# Side-chain replacements in a nanobody against a YdhG-like protein

A methionine on a helix, its flexible sulfur-containing side chain within a binder's reach, marks this site on the target, a YdhG-like domain-containing protein from Pedobacter.

Target sequence: MKTDFVEIFQTIRAGLQPYTANGFTALVNSETNYELWSERKVSFEGRKEAPMYFTSVKILKGYVGFYLMSLYIEPELKAMLHPDLLKLLKGKSCFNIKRMDDTLMAQIDEALAVTFTFYKQKGWV

Starting nanobody: QLQLVESGGGLVQAGGSMRLSCAASRNIDDDFVGWHRQAPGKQRELVAKIYGDATRYADSVKGRFTISRDNTKNTVYLQMNSLKVEDTAVYYCAAGKKASNYDYWGQGTQVTVSS

That methionine is target M80, and the site extends to a helical stretch from E110 to Q121. Nanobody residues are numbered sequentially rather than by an antibody scheme. Every structure and binding effect described here is computed, not measured. Each variant is compared with its parent, the best design so far, and replacements are kept only where stated.

## 1. D30Y

Binder D30, in CDR1, lies against target Q121. What does a tyrosine do here?

Prediction: The variant is a better predicted binder and becomes the parent. Y30 reaches target K120 as well as Q121, probably because a ring offers more surface to their long side chains. Binder Y51 gains contact with target V114 and a hydrogen bond to the F118 backbone, while binder K98 forms a salt bridge with target E74.

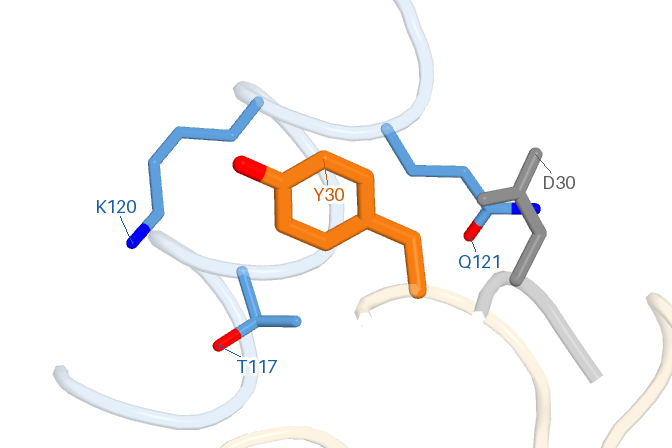
D30Y, with the old side chain gray, the new one orange, and target T117, K120 and Q121 blue. Only one of the repeated predictions is pictured each time, with dashes for its possible hydrogen bonds; the text follows the consensus of the predictions, so the two can differ.

## 2. Y51Q

Binder Y51, in CDR2, rests against target L77, M80, V114 and T117 and hydrogen-bonds to Q121 and the F118 backbone. Can glutamine take its place?

Prediction: This is a far poorer predicted binder, with no reliable placement on the target. Glutamine can form hydrogen bonds, but presumably cannot fill this largely nonpolar patch as a ring does.

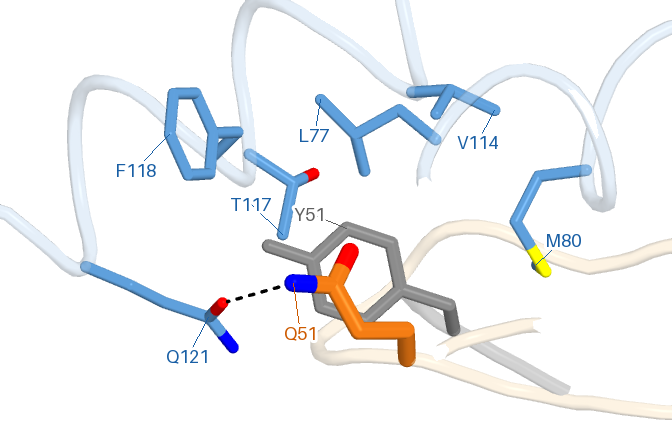
Y51Q with target L77, M80, V114, T117, F118 and Q121.

## 3. F32P

Binder F32, in CDR1, covers target L77 and M80. What follows from a proline?

Prediction: Proline makes a poorer predicted binder. P32 only grazes target Q121, and CDR3 loses contacts with E74 and E76. Lost hydrophobic packing is a likely cause.

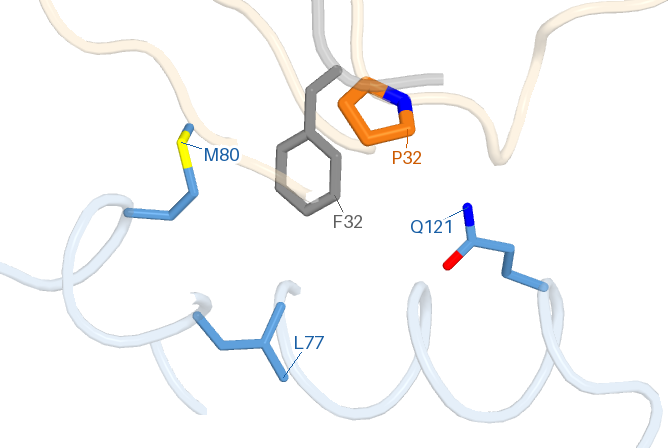
F32P with target L77, M80 and Q121.

## 4. Y30Q/Y51V/G52E/A99G

Binder Y30 meets target K120 and Q121, Y51 occupies the patch around M80 and V114, G52 skims T117, and A99 touches E76. How do these replacements fare together?

Prediction: The result is a far poorer predicted binder that finds no settled position. Losing the Y51 ring could be enough, given variant 2, but the effects cannot be separated.

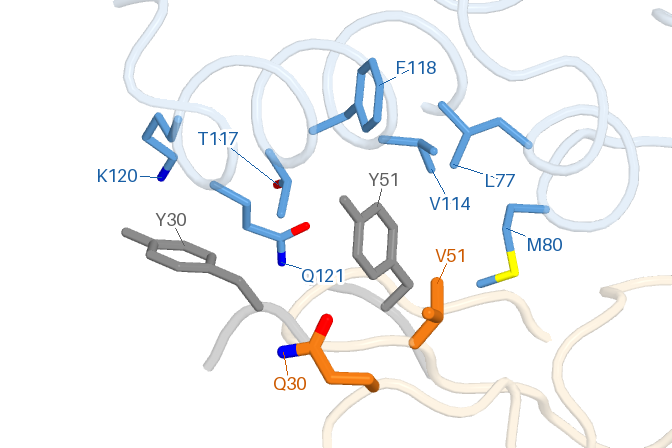
Y51V and Y30Q with target residues including M80, V114, K120 and Q121.

## 5. Y30E/I50W/T55S/R56H

Binder Y30 lies along target K120 and Q121. In CDR2, I50 brushes target M80, T55 brushes M80 and E110, and R56 leans on M80. What does this combination do?

Prediction: It yields a far poorer predicted binder, with no dependable bound arrangement. The tryptophan may crowd CDR2, though no single replacement can be blamed.

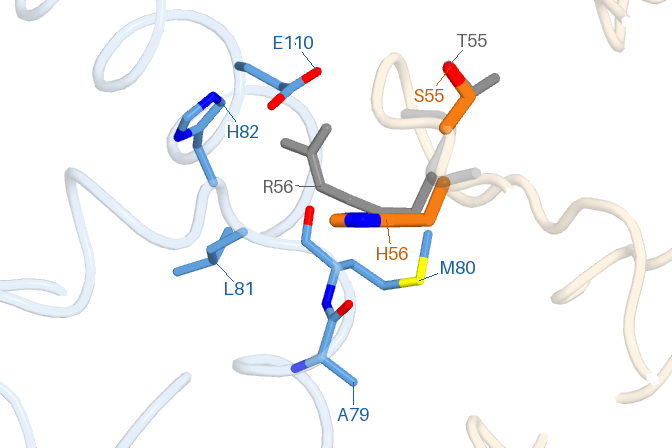
R56H and T55S with target A79, M80, L81, H82 and E110.

## 6. F32I

Binder F32 contacts target L77 and M80. Is a branched aliphatic side chain equivalent to its ring?

Prediction: The variant is a poorer predicted binder, despite some added contacts elsewhere. I32 keeps M80 but misses L77, and binder A99 leaves target E76. Proline also loses L77, suggesting that phenylalanine's reach matters.

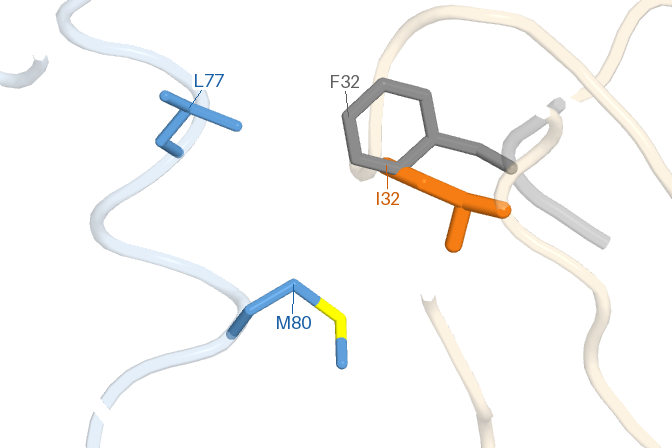
F32I with target L77 and M80.

## 7. Y30W/K49D/Y51F/R56K

Binder K49, Y51 and R56 all touch target M80, Y51 also supplies hydrogen bonds, and Y30 meets K120 and Q121. What comes of three conservative replacements and a charge reversal?

Prediction: A far poorer predicted binder results, docked differently. W30 takes over much of Y51's patch, F51 lies against target M80, A113, V114 and T117, and K56 forms a salt bridge with E110. Binder D49 also sits near E110. That repulsion and the missing hydroxyl at position 51 may both contribute.

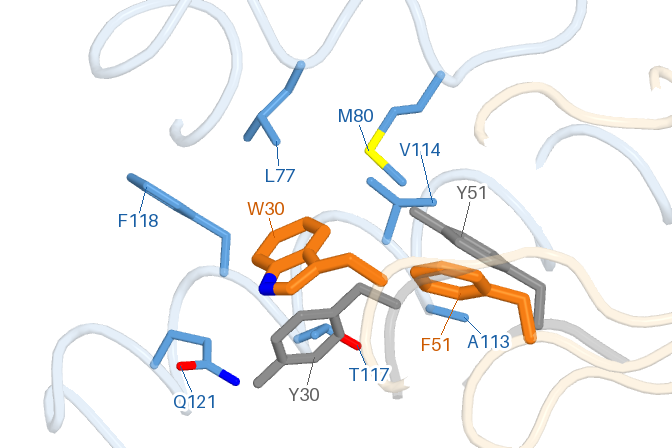
Y51F and Y30W, with the old binder laid onto the new pose, near target residues including L77, M80 and T117.

## 8. A99G

Binder A99, in CDR3, sits against target E76. What happens without its methyl group?

Prediction: Glycine gives a poorer predicted binder. G99 only skims target E76 and A79, and binder K98 loses its salt bridge to E74, although S100 adds a backbone hydrogen bond to E76. Reduced packing and a looser loop are plausible reasons.

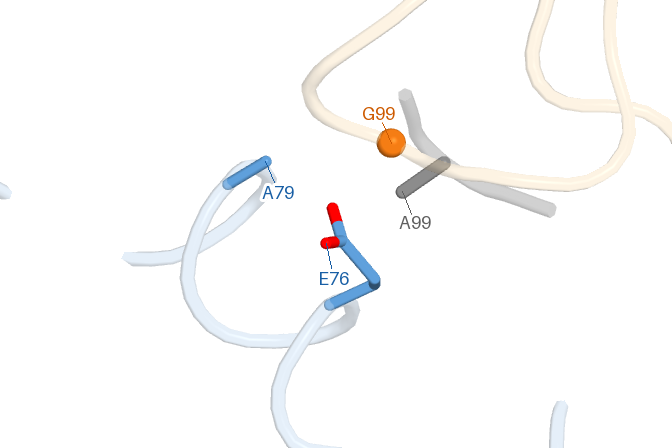
A99G with target E76 and A79.

## 9. T55K/R56M/A99H/S100Y

Binder T55 grazes target M80 and E110, R56 rests on M80, A99 touches E76, and S100 hydrogen-bonds to E76. How does changing both loops turn out?

Prediction: The variant cannot be placed reliably and is a far poorer predicted binder. Larger residues may crowd target E76, or the arginine may be missed; neither effect is isolated.

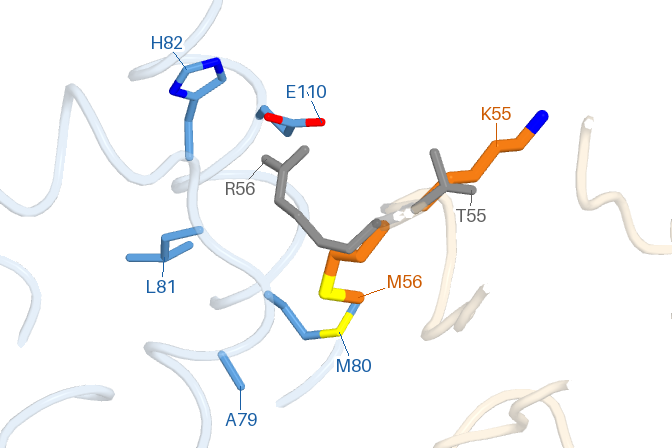
R56M and T55K, laid onto the parent's pose, with target residues including M80, H82 and E110.

## 10. Y30K/T55A/K98T/S100A

Binder Y30 contacts target K120 and Q121, T55 skims M80 and E110, K98 pairs with E74, and S100 hydrogen-bonds to E76. What is the combined effect?

Prediction: Together they make a far poorer predicted binder. K30, T98 and A100 hold no lasting contact with the target, and A55 only brushes M80. Losing contacts in CDR1 and CDR3 at once probably accounts for the drop.

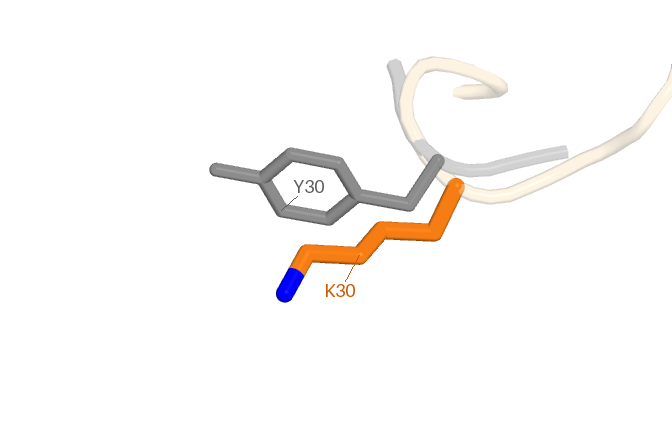
Y30K, with the old binder laid onto the new pose and no target residue close enough to draw.

## 11. Y51W

Binder Y51 combines contacts around target M80 and V114 with hydrogen bonds to Q121 and the F118 backbone. How does a larger ring fare?

Prediction: Tryptophan gives a far poorer predicted binder with no clear docking position. Since glutamine also fares badly, the site appears to need tyrosine's particular shape and hydroxyl placement.

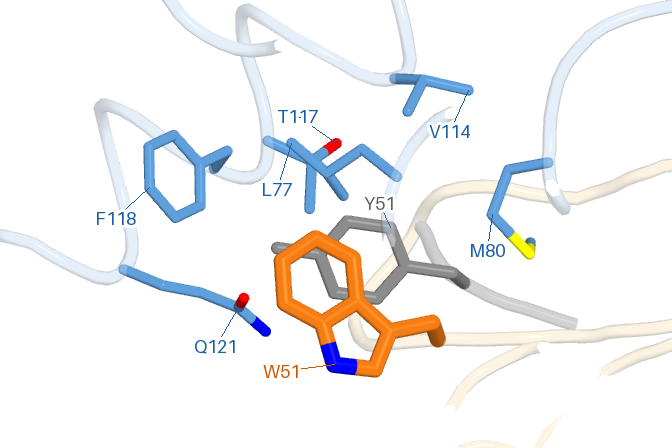
Y51W with target L77, M80, V114, T117, F118 and Q121.

## 12. R56Y

Binder R56 lies against target M80. What does an aromatic side chain do beside this methionine?

Prediction: This is a far poorer predicted binder, lacking a trustworthy pose. The M80 contact alone does not explain it. Arginine's charge may matter, since it pairs with target E110 in the starting design.

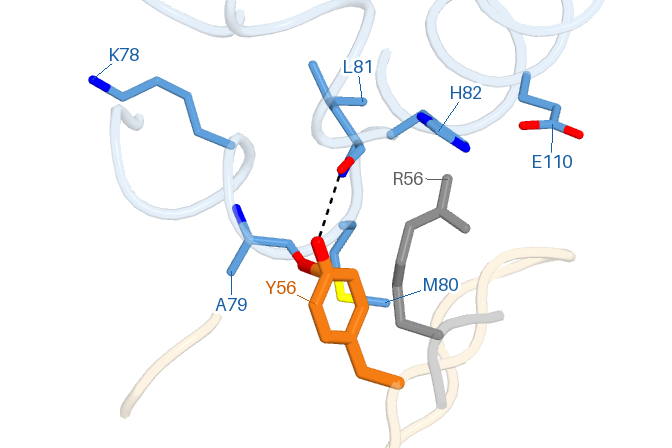
R56Y with target K78, A79, M80, L81, H82 and E110.

## 13. I50L

Binder I50 makes only glancing contact with target M80. Does moving its branch point matter?

Prediction: The leucine variant is a poorer predicted binder. L50 still grazes M80, but binder Y51 loses its hydrogen bond to the target F118 backbone. Isoleucine may help position its neighbour.

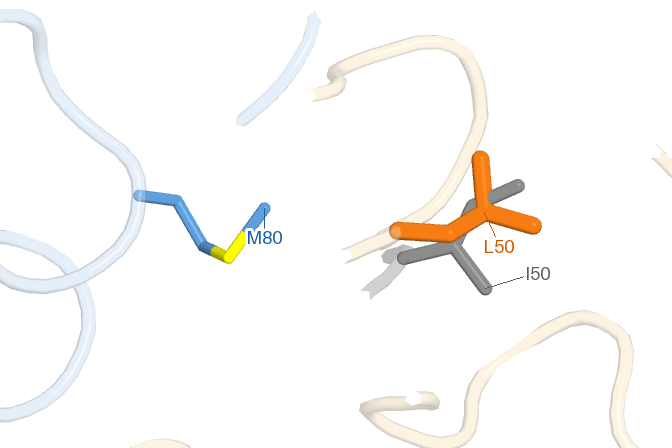
I50L with target M80.

## 14. G52S/D53E/T55A/A99P

Binder G52 skims target T117, D53 has no lasting contact, T55 brushes M80 and E110, and A99 touches E76. What do these replacements do together?

Prediction: The variant is a far better predicted binder and becomes the parent, carrying all four alongside Y30. S52 fits against target V114 and T117 and hydrogen-bonds to T117 and the A113 backbone. E53 meets target A113, P99 spans E74, E76 and L77, and A55 makes no consistent contact.

Binder Y30 adds target T117 and a backbone hydrogen bond to Q121, and binder A54 reaches E110. Binder Y51 gives up L77, and K98 its salt bridge. A small hydroxyl-bearing residue plausibly suits the close approach to the helix, and proline may stiffen CDR3, but the credit belongs to the group.

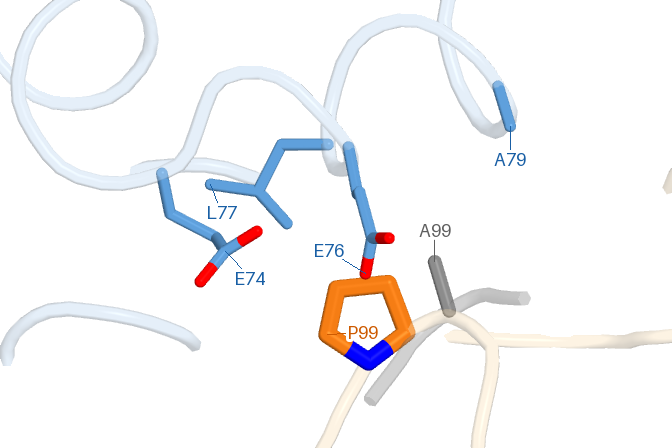
A99P with target E74, E76, L77 and A79.

## 15. S52T

Binder S52 touches target V114 and hydrogen-bonds to T117 and the A113 backbone. What does an added methyl group do?

Prediction: It produces a far poorer predicted binder with no reliable placement. Threonine retains a hydroxyl, so the likely problem is too little room for a branched side chain.

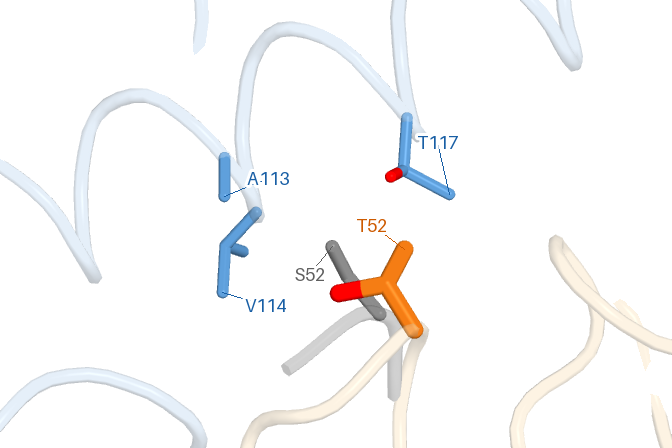
S52T, laid onto the parent's pose, with target A113, V114 and T117.

## 16. D29S

Binder D29, in CDR1, lightly touches target T117. What changes with an uncharged serine?

Prediction: The variant is a comparable predicted binder, and the parent stays. S29 still grazes T117. Binder R56 gains target L81 and H82, while Y30 and K97 lose some contact with Q121. This peripheral charge seems dispensable.

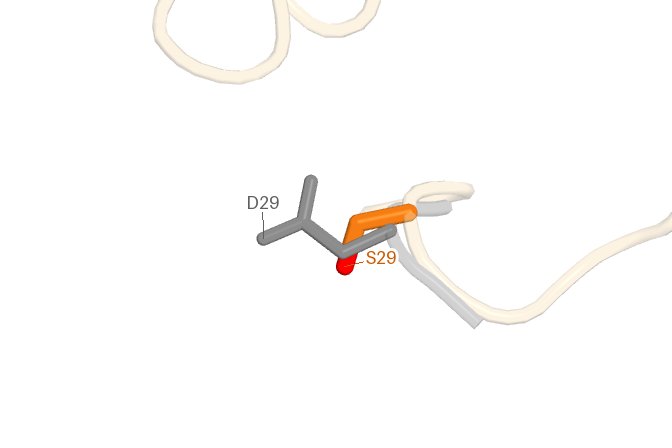
D29S, with no target residue close enough to draw.

## 17. F32T/Y51T/S52F/K97N

Binder F32 touches target L77, Y51 and S52 lie against V114 and T117, and K97 contacts Q121. What happens when two rings are removed and another is introduced?

Prediction: The outcome is a far poorer predicted binder without a settled pose. Earlier single replacements at 32, 51 and 52 suggest several possible causes, which this variant cannot distinguish.

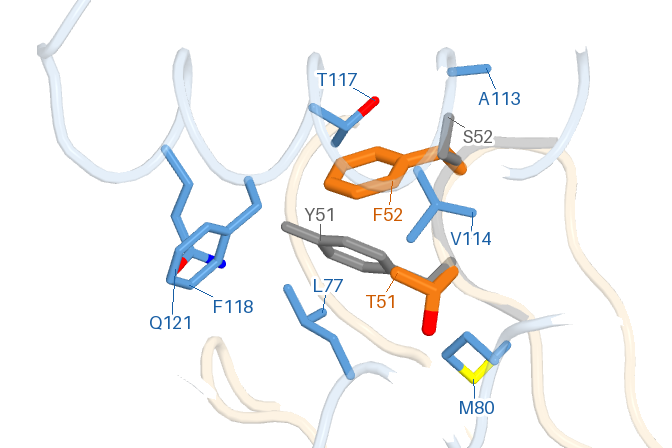
S52F and Y51T, laid onto the parent's pose, with target residues including M80, A113, V114 and T117.

## 18. K49I

Binder K49 rests on target M80. How does a purely hydrophobic side chain compare?

Prediction: It makes about as good a predicted binder and is not kept. I49 retains M80, while contacts elsewhere are both gained and lost. Lysine probably serves here mainly through its carbon chain.

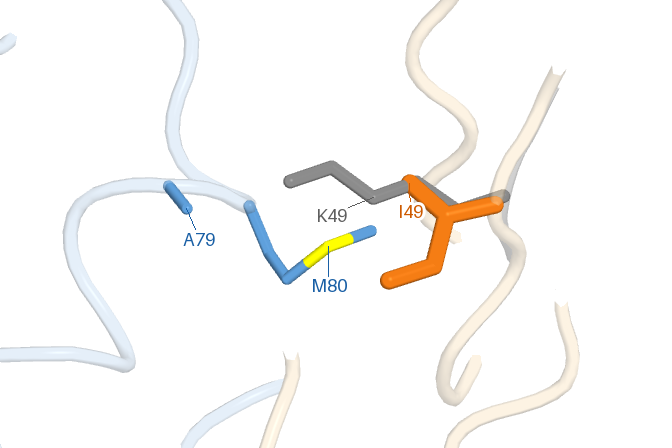
K49I with target A79 and M80.

## 19. K97Q

Binder K97, in CDR3, lies against target Q121 and hydrogen-bonds to it through its own backbone. What does glutamine do?

Prediction: Neither a better nor a poorer predicted binder emerges, so K97 stays. Q97 loses the packing but keeps the hydrogen bond, and binder Y30 loses its backbone bond to Q121. A contact made through the backbone may explain the tolerance at 97.

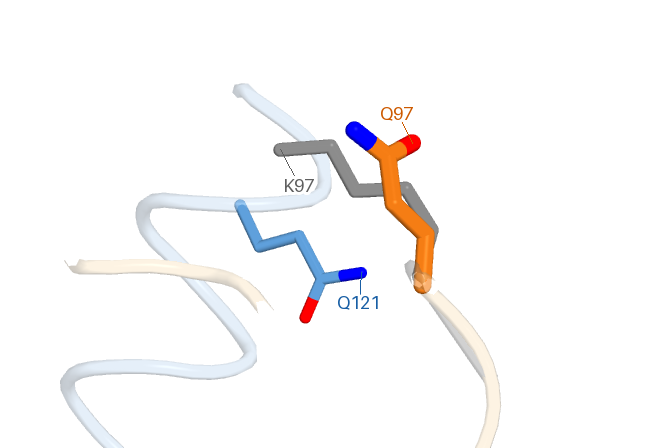
K97Q with target Q121.

## What this target wants from a binder

The best design is variant 14, which carries D30Y/G52S/D53E/T55A/A99P. It is a far better predicted binder than the start, and its interface is modelled with moderate confidence.

Final sequence: QLQLVESGGGLVQAGGSMRLSCAASRNIDYDFVGWHRQAPGKQRELVAKIYSEAARYADSVKGRFTISRDNTKNTVYLQMNSLKVEDTAVYYCAAGKKPSNYDYWGQGTQVTVSS

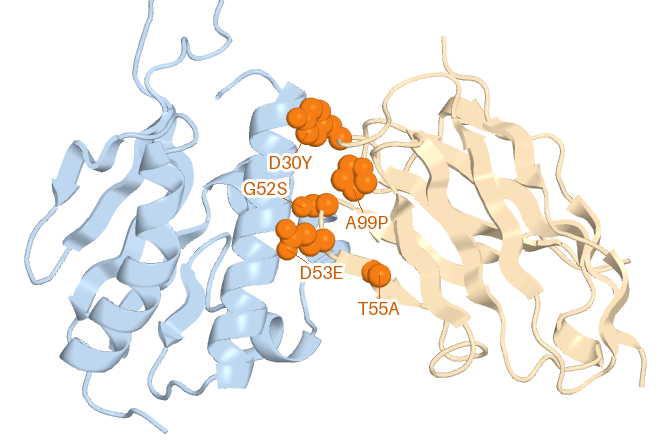
The final complex, with the target pale blue, the binder pale orange, and side chains that differ from the start as orange spheres.

The predictions favor an interface centred on CDR2. They call for tyrosine at binder position 51 against target M80, V114, T117 and F118, a small serine at 52 bonding to T117 and the A113 backbone, and isoleucine alongside at 50. Arginine at 56 lies on target M80, bonds to the M80 and L81 backbones, and pairs with E110.

In CDR1, they favor tyrosine at 30 along target K120 and Q121, and phenylalanine at 32 reaching L77. In CDR3, P99 and S100 engage the region around target E76, although P99, like E53 and A55, is supported only as part of a group. Binder positions 29, 49 and 97 tolerate the single replacements tried.

The predictions argue against replacing Y51 or R56, branching or bulk at 52, shrinking F32, and glycine at 99. Near the centre of this interface, even conservative replacements such as S52T and I50L weaken predicted binding.